Interviewer: The target is an NAD(P)-binding domain-containing protein from Pediococcus: MKHVLVMGINSQIGQAFFKLCQQEKNDQLQFNFIEEEKDIPANELQKVQGIALQNAQQLAPLLQRTDILVINVTGWDIDYILDAVMDAIETHNIQLEKIVFRSVAGVNDEYPLEEIKAVTHDQDEFIKQQQYAGKLVDESEIPYTILRPTNMRNSDQLSYQLIEEGKTMKDAQDVSVDAIAQVLSKAISGNQFKNQSIGICG

The starting minibinder is: SEEEKQLEKDKKEFRKLLEKAIKDFKEAEKFTRESLRKLIQKLRKGFRPLNGNLGDPEVQELRRQMMKLLRDYWEAVQKQQ

The predicted pose of the binder on its target:
Amino acid sequence: MKHVLVMGINSQIGQAFFKLCQQEKNDQLQFNFIEEEKDIPANELQKVQGIALQNAQQLAPLLQRTDILVINVTGWDIDYILDAVMDAIETHNIQLEKIVFRSVAGVNDEYPLEEIKAVTHDQDEFIKQQQYAGKLVDESEIPYTILRPTNMRNSDQLSYQLIEEGKTMKDAQDVSVDAIAQVLSKAISGNQFKNQSIGICG
Amino acid sequence: SEEEKQLEKDKKEFRKLLEKAIKDFKEAEKFTRESLRKLIQKLRKGFRPLNGNLGDPEVQELRRQMMKLLRDYWEAVQKQQ
């Protein structure tokens, strides 16, 4: 039994992955979902724990019980969140098996900043936050996978492409939210993508 | 109150630490992964007394300045590789 801590449920991909985990039966993994309390849908309060994601002291007891950390946060302040995670890990000498960090296409200059729809403005500052968060993960010396999807679309098509680090994504298509959720599951449960930054597109 | 006085003291102490770190960054000629790691550890330690007051506007600004410095420092390390 491995304990998986998932940060973030308040977005299309947050909800998609949360629901995917509710449907799948995996007796090898036990999931614990956390989010800022104000961002938890009322009908999910009994299944999602409210935690201040930028607060290392609140994160620490959860991280101490965790084997696999998944960061599936959408939007601003990811650098502050990852700094708090790393502060807790350092302060309490926490041992994680791996980190799975869902970032965005564009952090490696491989995808046009102007095409990013994860935020409505200041895409350059948003990408800088994502870049620094990724650097903290890389420097942690914990095995990791970074996933860099393009913009999310509602689509019944689950097909996707994986783009290795160093390859362009300038013409990459938007990707189904459910396809991203499946790649997350593969990164969590398998030994795939170790210490890699993988682009995902339609 | 004593809590308010302590908060103001902790903000002053961290501001002093941060201002020195910013000055040292502007004057430095060499940036390494090791020196960045040491800076991260120093600033995290200095900031911890303020973690309970993230709602305070001045604490928020100090944290923003700290994160900007660390991102700029990381970029400097990358450019020297």

Designer: All structures and binding effects here are predicted, not measured.

Interviewer: Is predicted binding better after the binder mutations Arg44His/Arg63Ile?

Designer: No, far worse. On binder helix 2, Arg44 forms salt bridges with target Asp83 and Glu90; the shorter, mostly neutral histidine manages a hydrogen bond to Glu90 and contact with target Leu136. On helix 3, Ile63 trades target Gln54 and Tyr80 for Tyr132. The binder also docks differently, so blame is hard to assign.

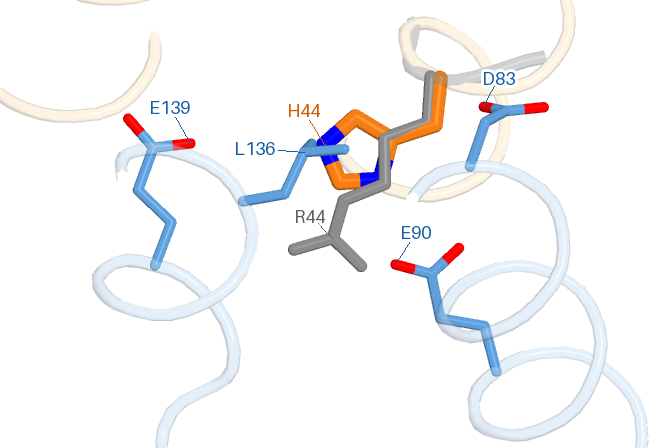
Arg44His near target Asp83 and Glu90, with the old binder overlaid on the new pose, old side chain gray, new orange and target residues blue. Each close-up shows one of several predicted models, with close polar atoms joined by dashes; a bond that most other predictions lack is treated as absent in the text.

Interviewer: Claim: Leu70Val/Arg71Lys improves on the starting design. Agree or disagree?

Designer: Disagree; predicted binding is worse. Both new residues still touch target Tyr132, but lysine bridges only target Asp79, where arginine also reaches Glu125. Arginine's broader charged tip may span that acidic pair better.

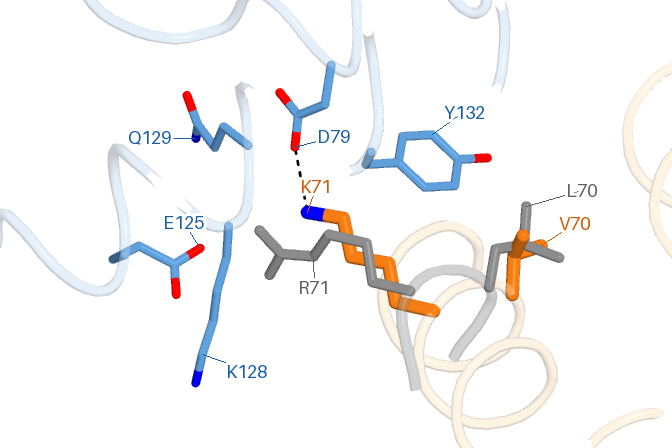
Leu70Val/Arg71Lys beside target Asp79, Glu125 and Tyr132.

Interviewer: After Gln41Met/Arg44Ser, does the binder bind more or less avidly?

Designer: Far less avidly, the prediction suggests, and no reliable docking emerges. Binder Gln41 only grazes target Glu90, so losing Arg44's salt bridges seems the likelier cause.

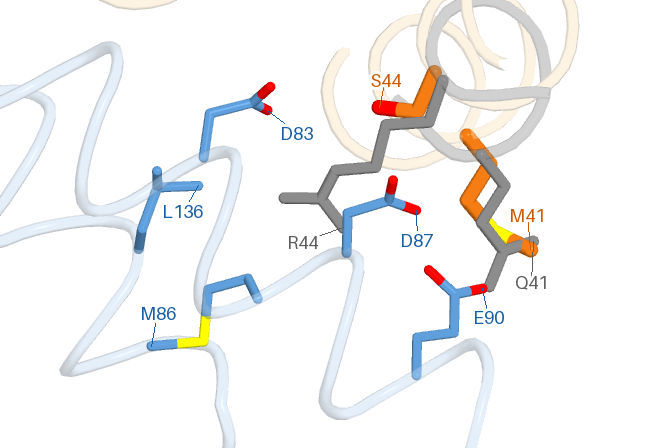
Gln41Met/Arg44Ser with target Asp83, Asp87 and Glu90.

Interviewer: Is binding better after Leu36Phe/Gln41Lys, or not?

Designer: Better, by prediction, so both carry forward. Binder Leu36 has no steady partner, whereas phenylalanine rests against target Tyr132. Position 41 still just brushes target Glu90. The aromatic packing probably helps, though this round doesn't isolate it.

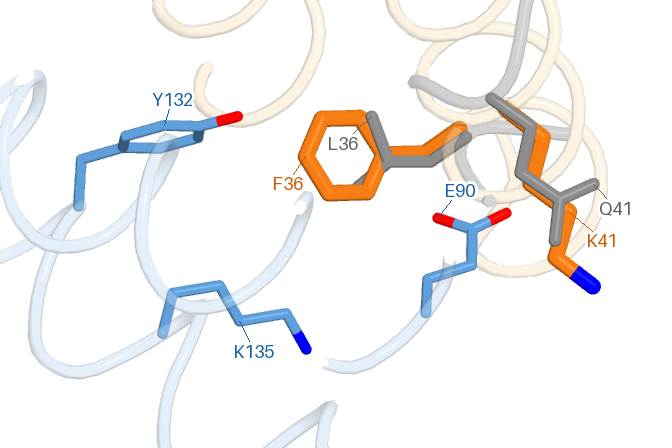
Leu36Phe/Gln41Lys near target Glu90, Tyr132 and Lys135.

Interviewer: Claim: adding Ile40Glu/Asn51Leu makes a better binder. Agree?

Designer: Agree, it is predicted to bind better, and both stay. Binder Ile40 hardly meets the target; glutamate hydrogen-bonds to target Tyr132 and pairs with Lys135, perhaps outweighing repulsion from target Glu139. Position 51 touches target Gln57 either way. Binder Glu75 also gains a salt bridge to target Lys128.

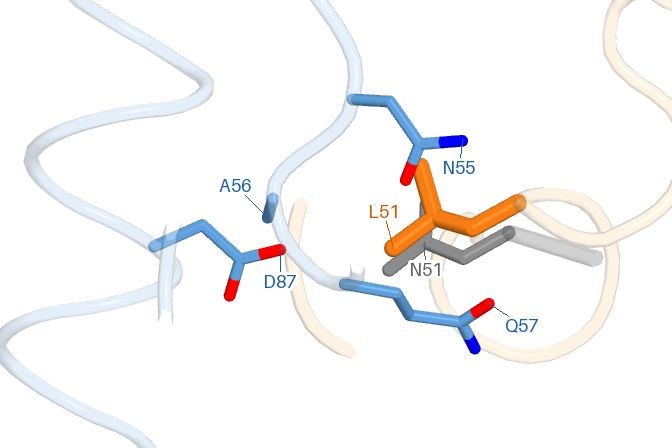
Asn51Leu beside target Asn55, Gln57 and Asp87.

Interviewer: Does Met67His/Glu75Gln improve binding?

Designer: No, it is predicted to be far worse. Binder Met67 nestles among target Asp79, Tyr80, Asp83 and Tyr132. Histidine keeps those neighbours and adds a hydrogen bond, but may fit less well than flexible methionine. Binder Gln75 exchanges the salt bridge with target Lys128 for a hydrogen bond to Gln131.

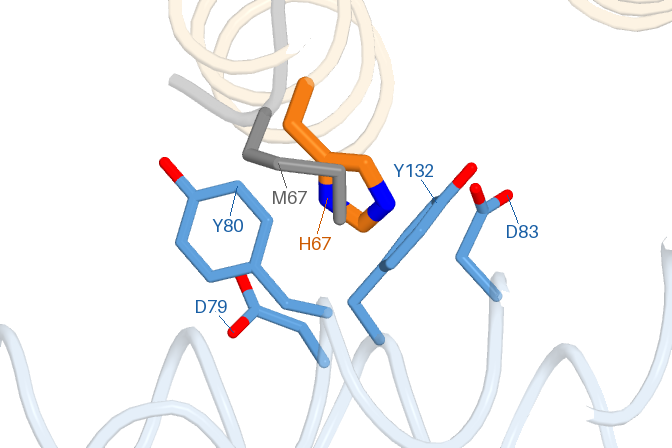
Met67His among target Asp79, Tyr80, Asp83 and Tyr132.

Interviewer: With Arg37Asn/Trp74Met, is binding more or less avid?

Designer: Less avid, as modelled. Binder position 37 goes from grazing target Glu139 to hydrogen-bonding with Lys135. Met74 retains tryptophan's target partners, Tyr132 and Lys135, and adds Gln131. The contacts don't readily explain the decline; perhaps the broad ring covers this surface better.

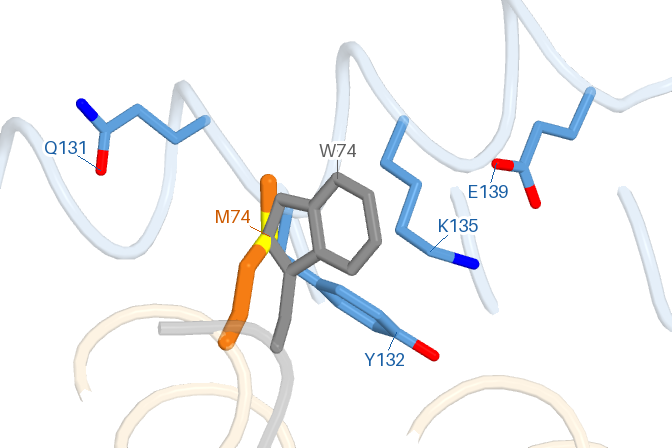
Trp74Met against target Gln131, Tyr132 and Lys135.

Interviewer: Is binding better after Arg64Ile/Gln78Ser?

Designer: No, the prediction is worse. Binder position 64 skims target Tyr80 either way, and serine loses a faint contact with target Gln131. Elsewhere, binder Arg44 loses its bridge to target Glu90, so the effect may be indirect.

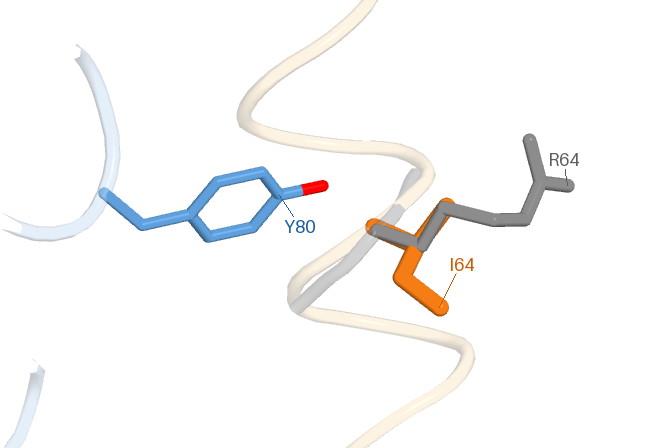
Arg64Ile near target Tyr80.

Interviewer: Claim: Phe36Leu/Glu40Tyr beats the best design so far. Agree or disagree?

Designer: Disagree; computed binding is far worse. Leucine gives up phenylalanine's packing against target Tyr132 and Lys135. Binder Tyr40 engages target Asp83 and Leu136, abandoning glutamate's hydrogen bond and salt bridge. Loosening both holds on that patch probably explains it.

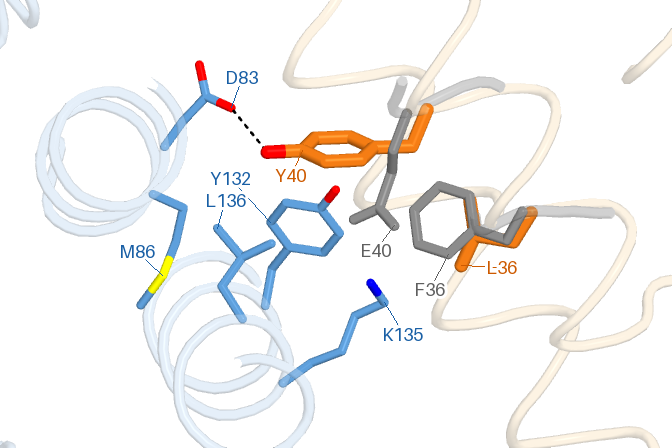
Phe36Leu/Glu40Tyr with target Asp83, Tyr132, Lys135 and Leu136.

Interviewer: Does Arg37Lys/Gln78Leu bind more or less avidly?

Designer: Apparently neither; predicted binding is about the same. Binder Lys37 loses a marginal contact with target Glu139, while Leu78 settles against target Gln131. These contacts may be minor or may offset each other. Neither mutation is kept.

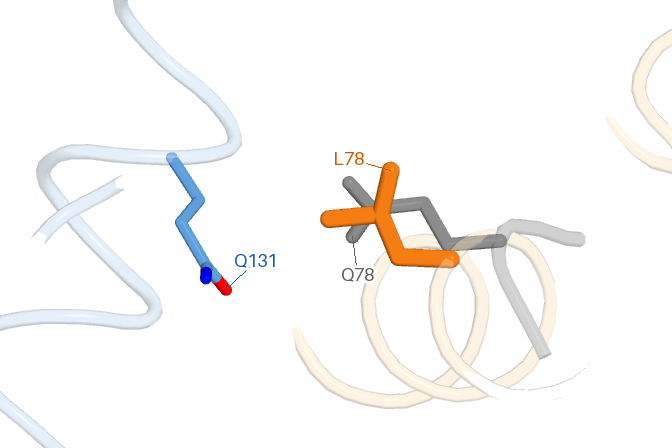
Gln78Leu beside target Gln131.

Interviewer: Is binding better with Arg37Tyr/Glu40Asn, or not?

Designer: Far worse in the prediction, with no trustworthy placement of the binder. Neutral asparagine cannot replace binder Glu40's salt bridge to target Lys135, although the bulky tyrosine could also contribute.

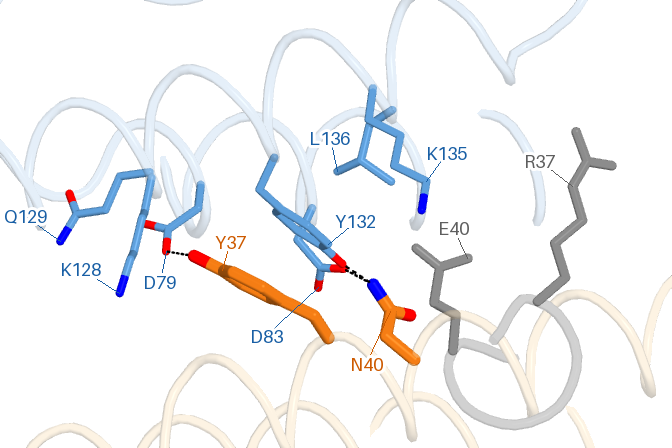
Arg37Tyr/Glu40Asn with target Tyr132, Lys135 and Leu136.

Interviewer: Suppose I claim Arg44Asn/Gln78Tyr is an improvement.

Designer: I disagree; it is expected to bind far worse. Binder Asn44 hydrogen-bonds to target Asp83 but lacks arginine's charge, which likely suits this acidic patch. Tyr78 finds no lasting partner, and binder Glu40 loses its hold on target Tyr132 and Lys135.

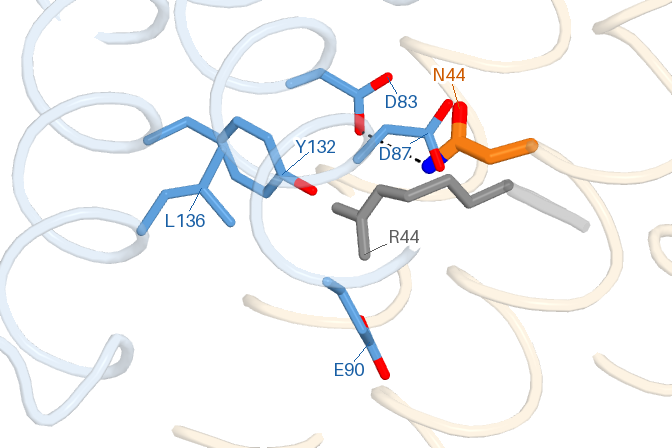
Arg44Asn near target Asp83, Asp87 and Glu90.

Interviewer: After Trp74Val/Glu75Arg, is binding more or less avid?

Designer: Less avid, the prediction suggests. Valine still touches target Tyr132 and Lys135 but offers less surface than tryptophan. Binder Arg75 gains a salt bridge to target Asp124, yet puts positive charge beside target Lys128, glutamate's former partner. Either change could hurt.

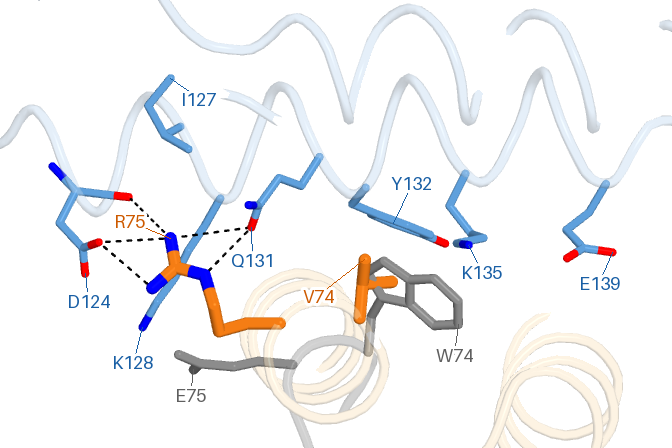
Trp74Val/Glu75Arg with target Asp124, Lys128, Tyr132 and Lys135.

Interviewer: Is binding better after Lys11Ile/Lys41Glu?

Designer: Not better; it is predicted to be about unchanged, so neither stays. Binder position 11, on helix 1, has no steady target contact either way. Position 41 loses only a glancing touch on target Glu90, which may be why it tolerates charge reversal.

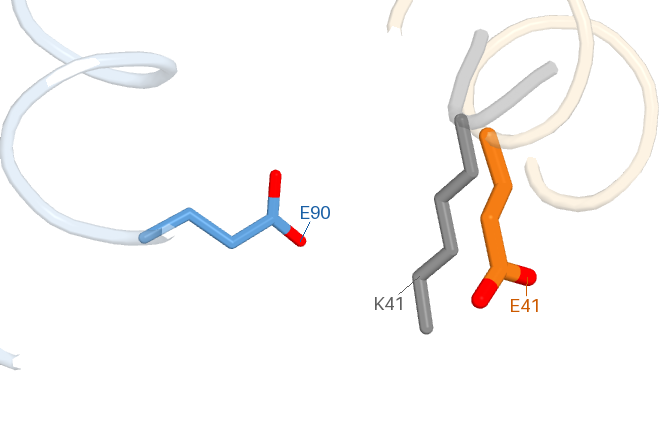
Lys41Glu near target Glu90.

Interviewer: Claim: Met66Lys/Leu70Gly binds better than the best design so far. Agree or disagree?

Designer: Agree, predicted binding improves, and both carry forward. Binder Met66 scarcely reaches target Asp83, while lysine forms a salt bridge with it. Gly70 surrenders most contact with target Tyr132, but binder Arg71 now lies against that ring. The new charge pair, the freed space or both may help.

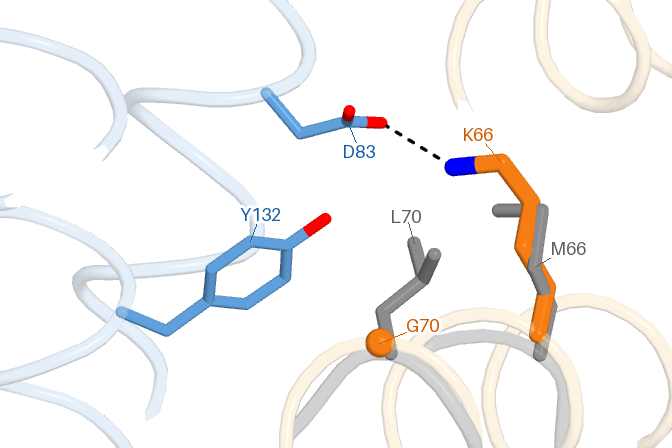
Met66Lys/Leu70Gly beside target Asp83 and Tyr132.

Interviewer: Does the binder hold more or less avidly after Arg33His/Arg71Gln?

Designer: Far less avidly, as computed. Binder Arg33's salt bridges to target Asp138 and Glu139 give way to hydrogen bonds with Lys135 and Glu139. Gln71 still touches target Tyr132 but loses the bridges to Asp79 and Glu125. Removing positive charge at both acidic patches is the likely cost.

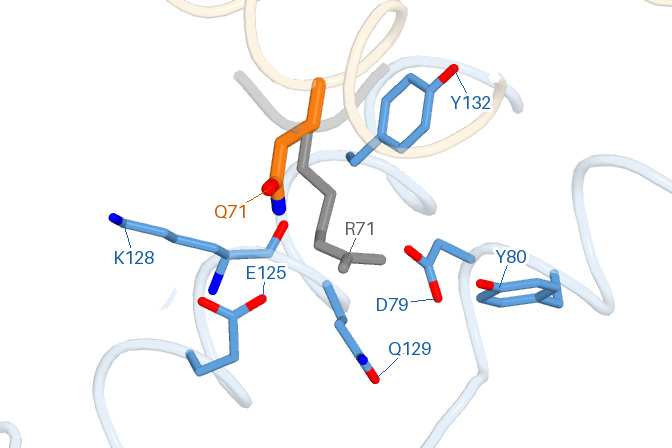
Arg71Gln among target Asp79, Glu125 and Tyr132.

Interviewer: Is binding better after Glu40Tyr/Met67Arg?

Designer: No, it is predicted to be far worse, with no dependable docking to inspect. Tyrosine removes the charge that pairs with target Lys135, and arginine puts a charge where methionine lies against target Tyr80 and Tyr132. Both are plausible causes.

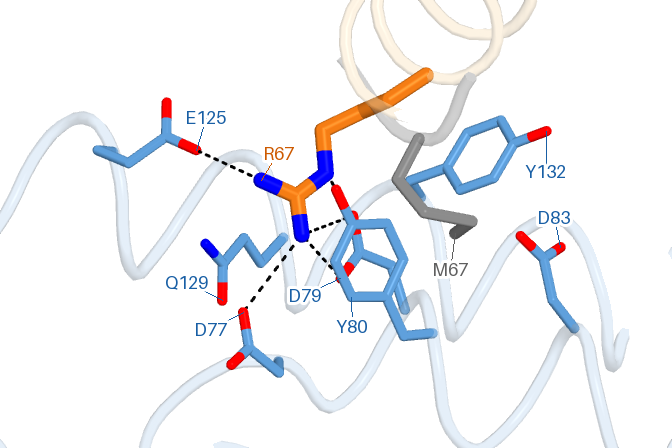
Met67Arg with target Asp79, Tyr80, Asp83 and Tyr132.

Interviewer: Which design is best overall?

Designer: The one carrying Leu36Phe/Ile40Glu/Gln41Lys/Asn51Leu/Met66Lys/Leu70Gly. It has a confidently modelled interface and is predicted to bind far better than the start.

Its sequence is: SEEEKQLEKDKKEFRKLLEKAIKDFKEAEKFTRESFRKLEKKLRKGFRPLLGNLGDPEVQELRRQKMKLGRDYWEAVQKQQ

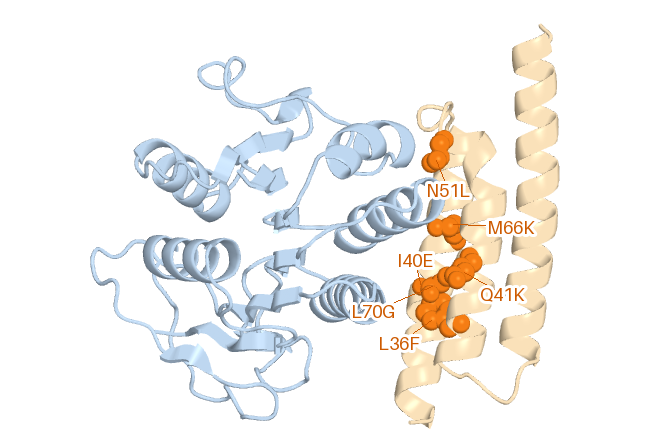
The final complex, with the target pale blue, the binder pale orange and side chains that differ from the start as orange spheres.

Interviewer: What does this target want from a binder?

Designer: The predictions favor packing around target Tyr132, surrounded by matched charges from binder helices 2 and 3. The packing comes from aromatic Phe36 and Trp74 and flexible Met67. Positive binder residues meet the target's acids: Arg33 pairs with Asp138 and Glu139, Arg44 with Asp83 and Glu90, Arg48 with Asp87 and Glu90, Lys66 with Asp83, and Arg71 with Asp79 and Glu125. Binder Glu40 and Glu75 answer target Lys135 and Lys128, respectively.

The predictions disfavor replacing the binder's arginines at 44 and 71, removing the negative charge at 40 or 75, shrinking Trp74 or making position 67 polar. Positions 11 and 41 look tolerant, and glycine is acceptable at 70 alongside Lys66. Because the mutations come in pairs, each single-position preference remains an inference.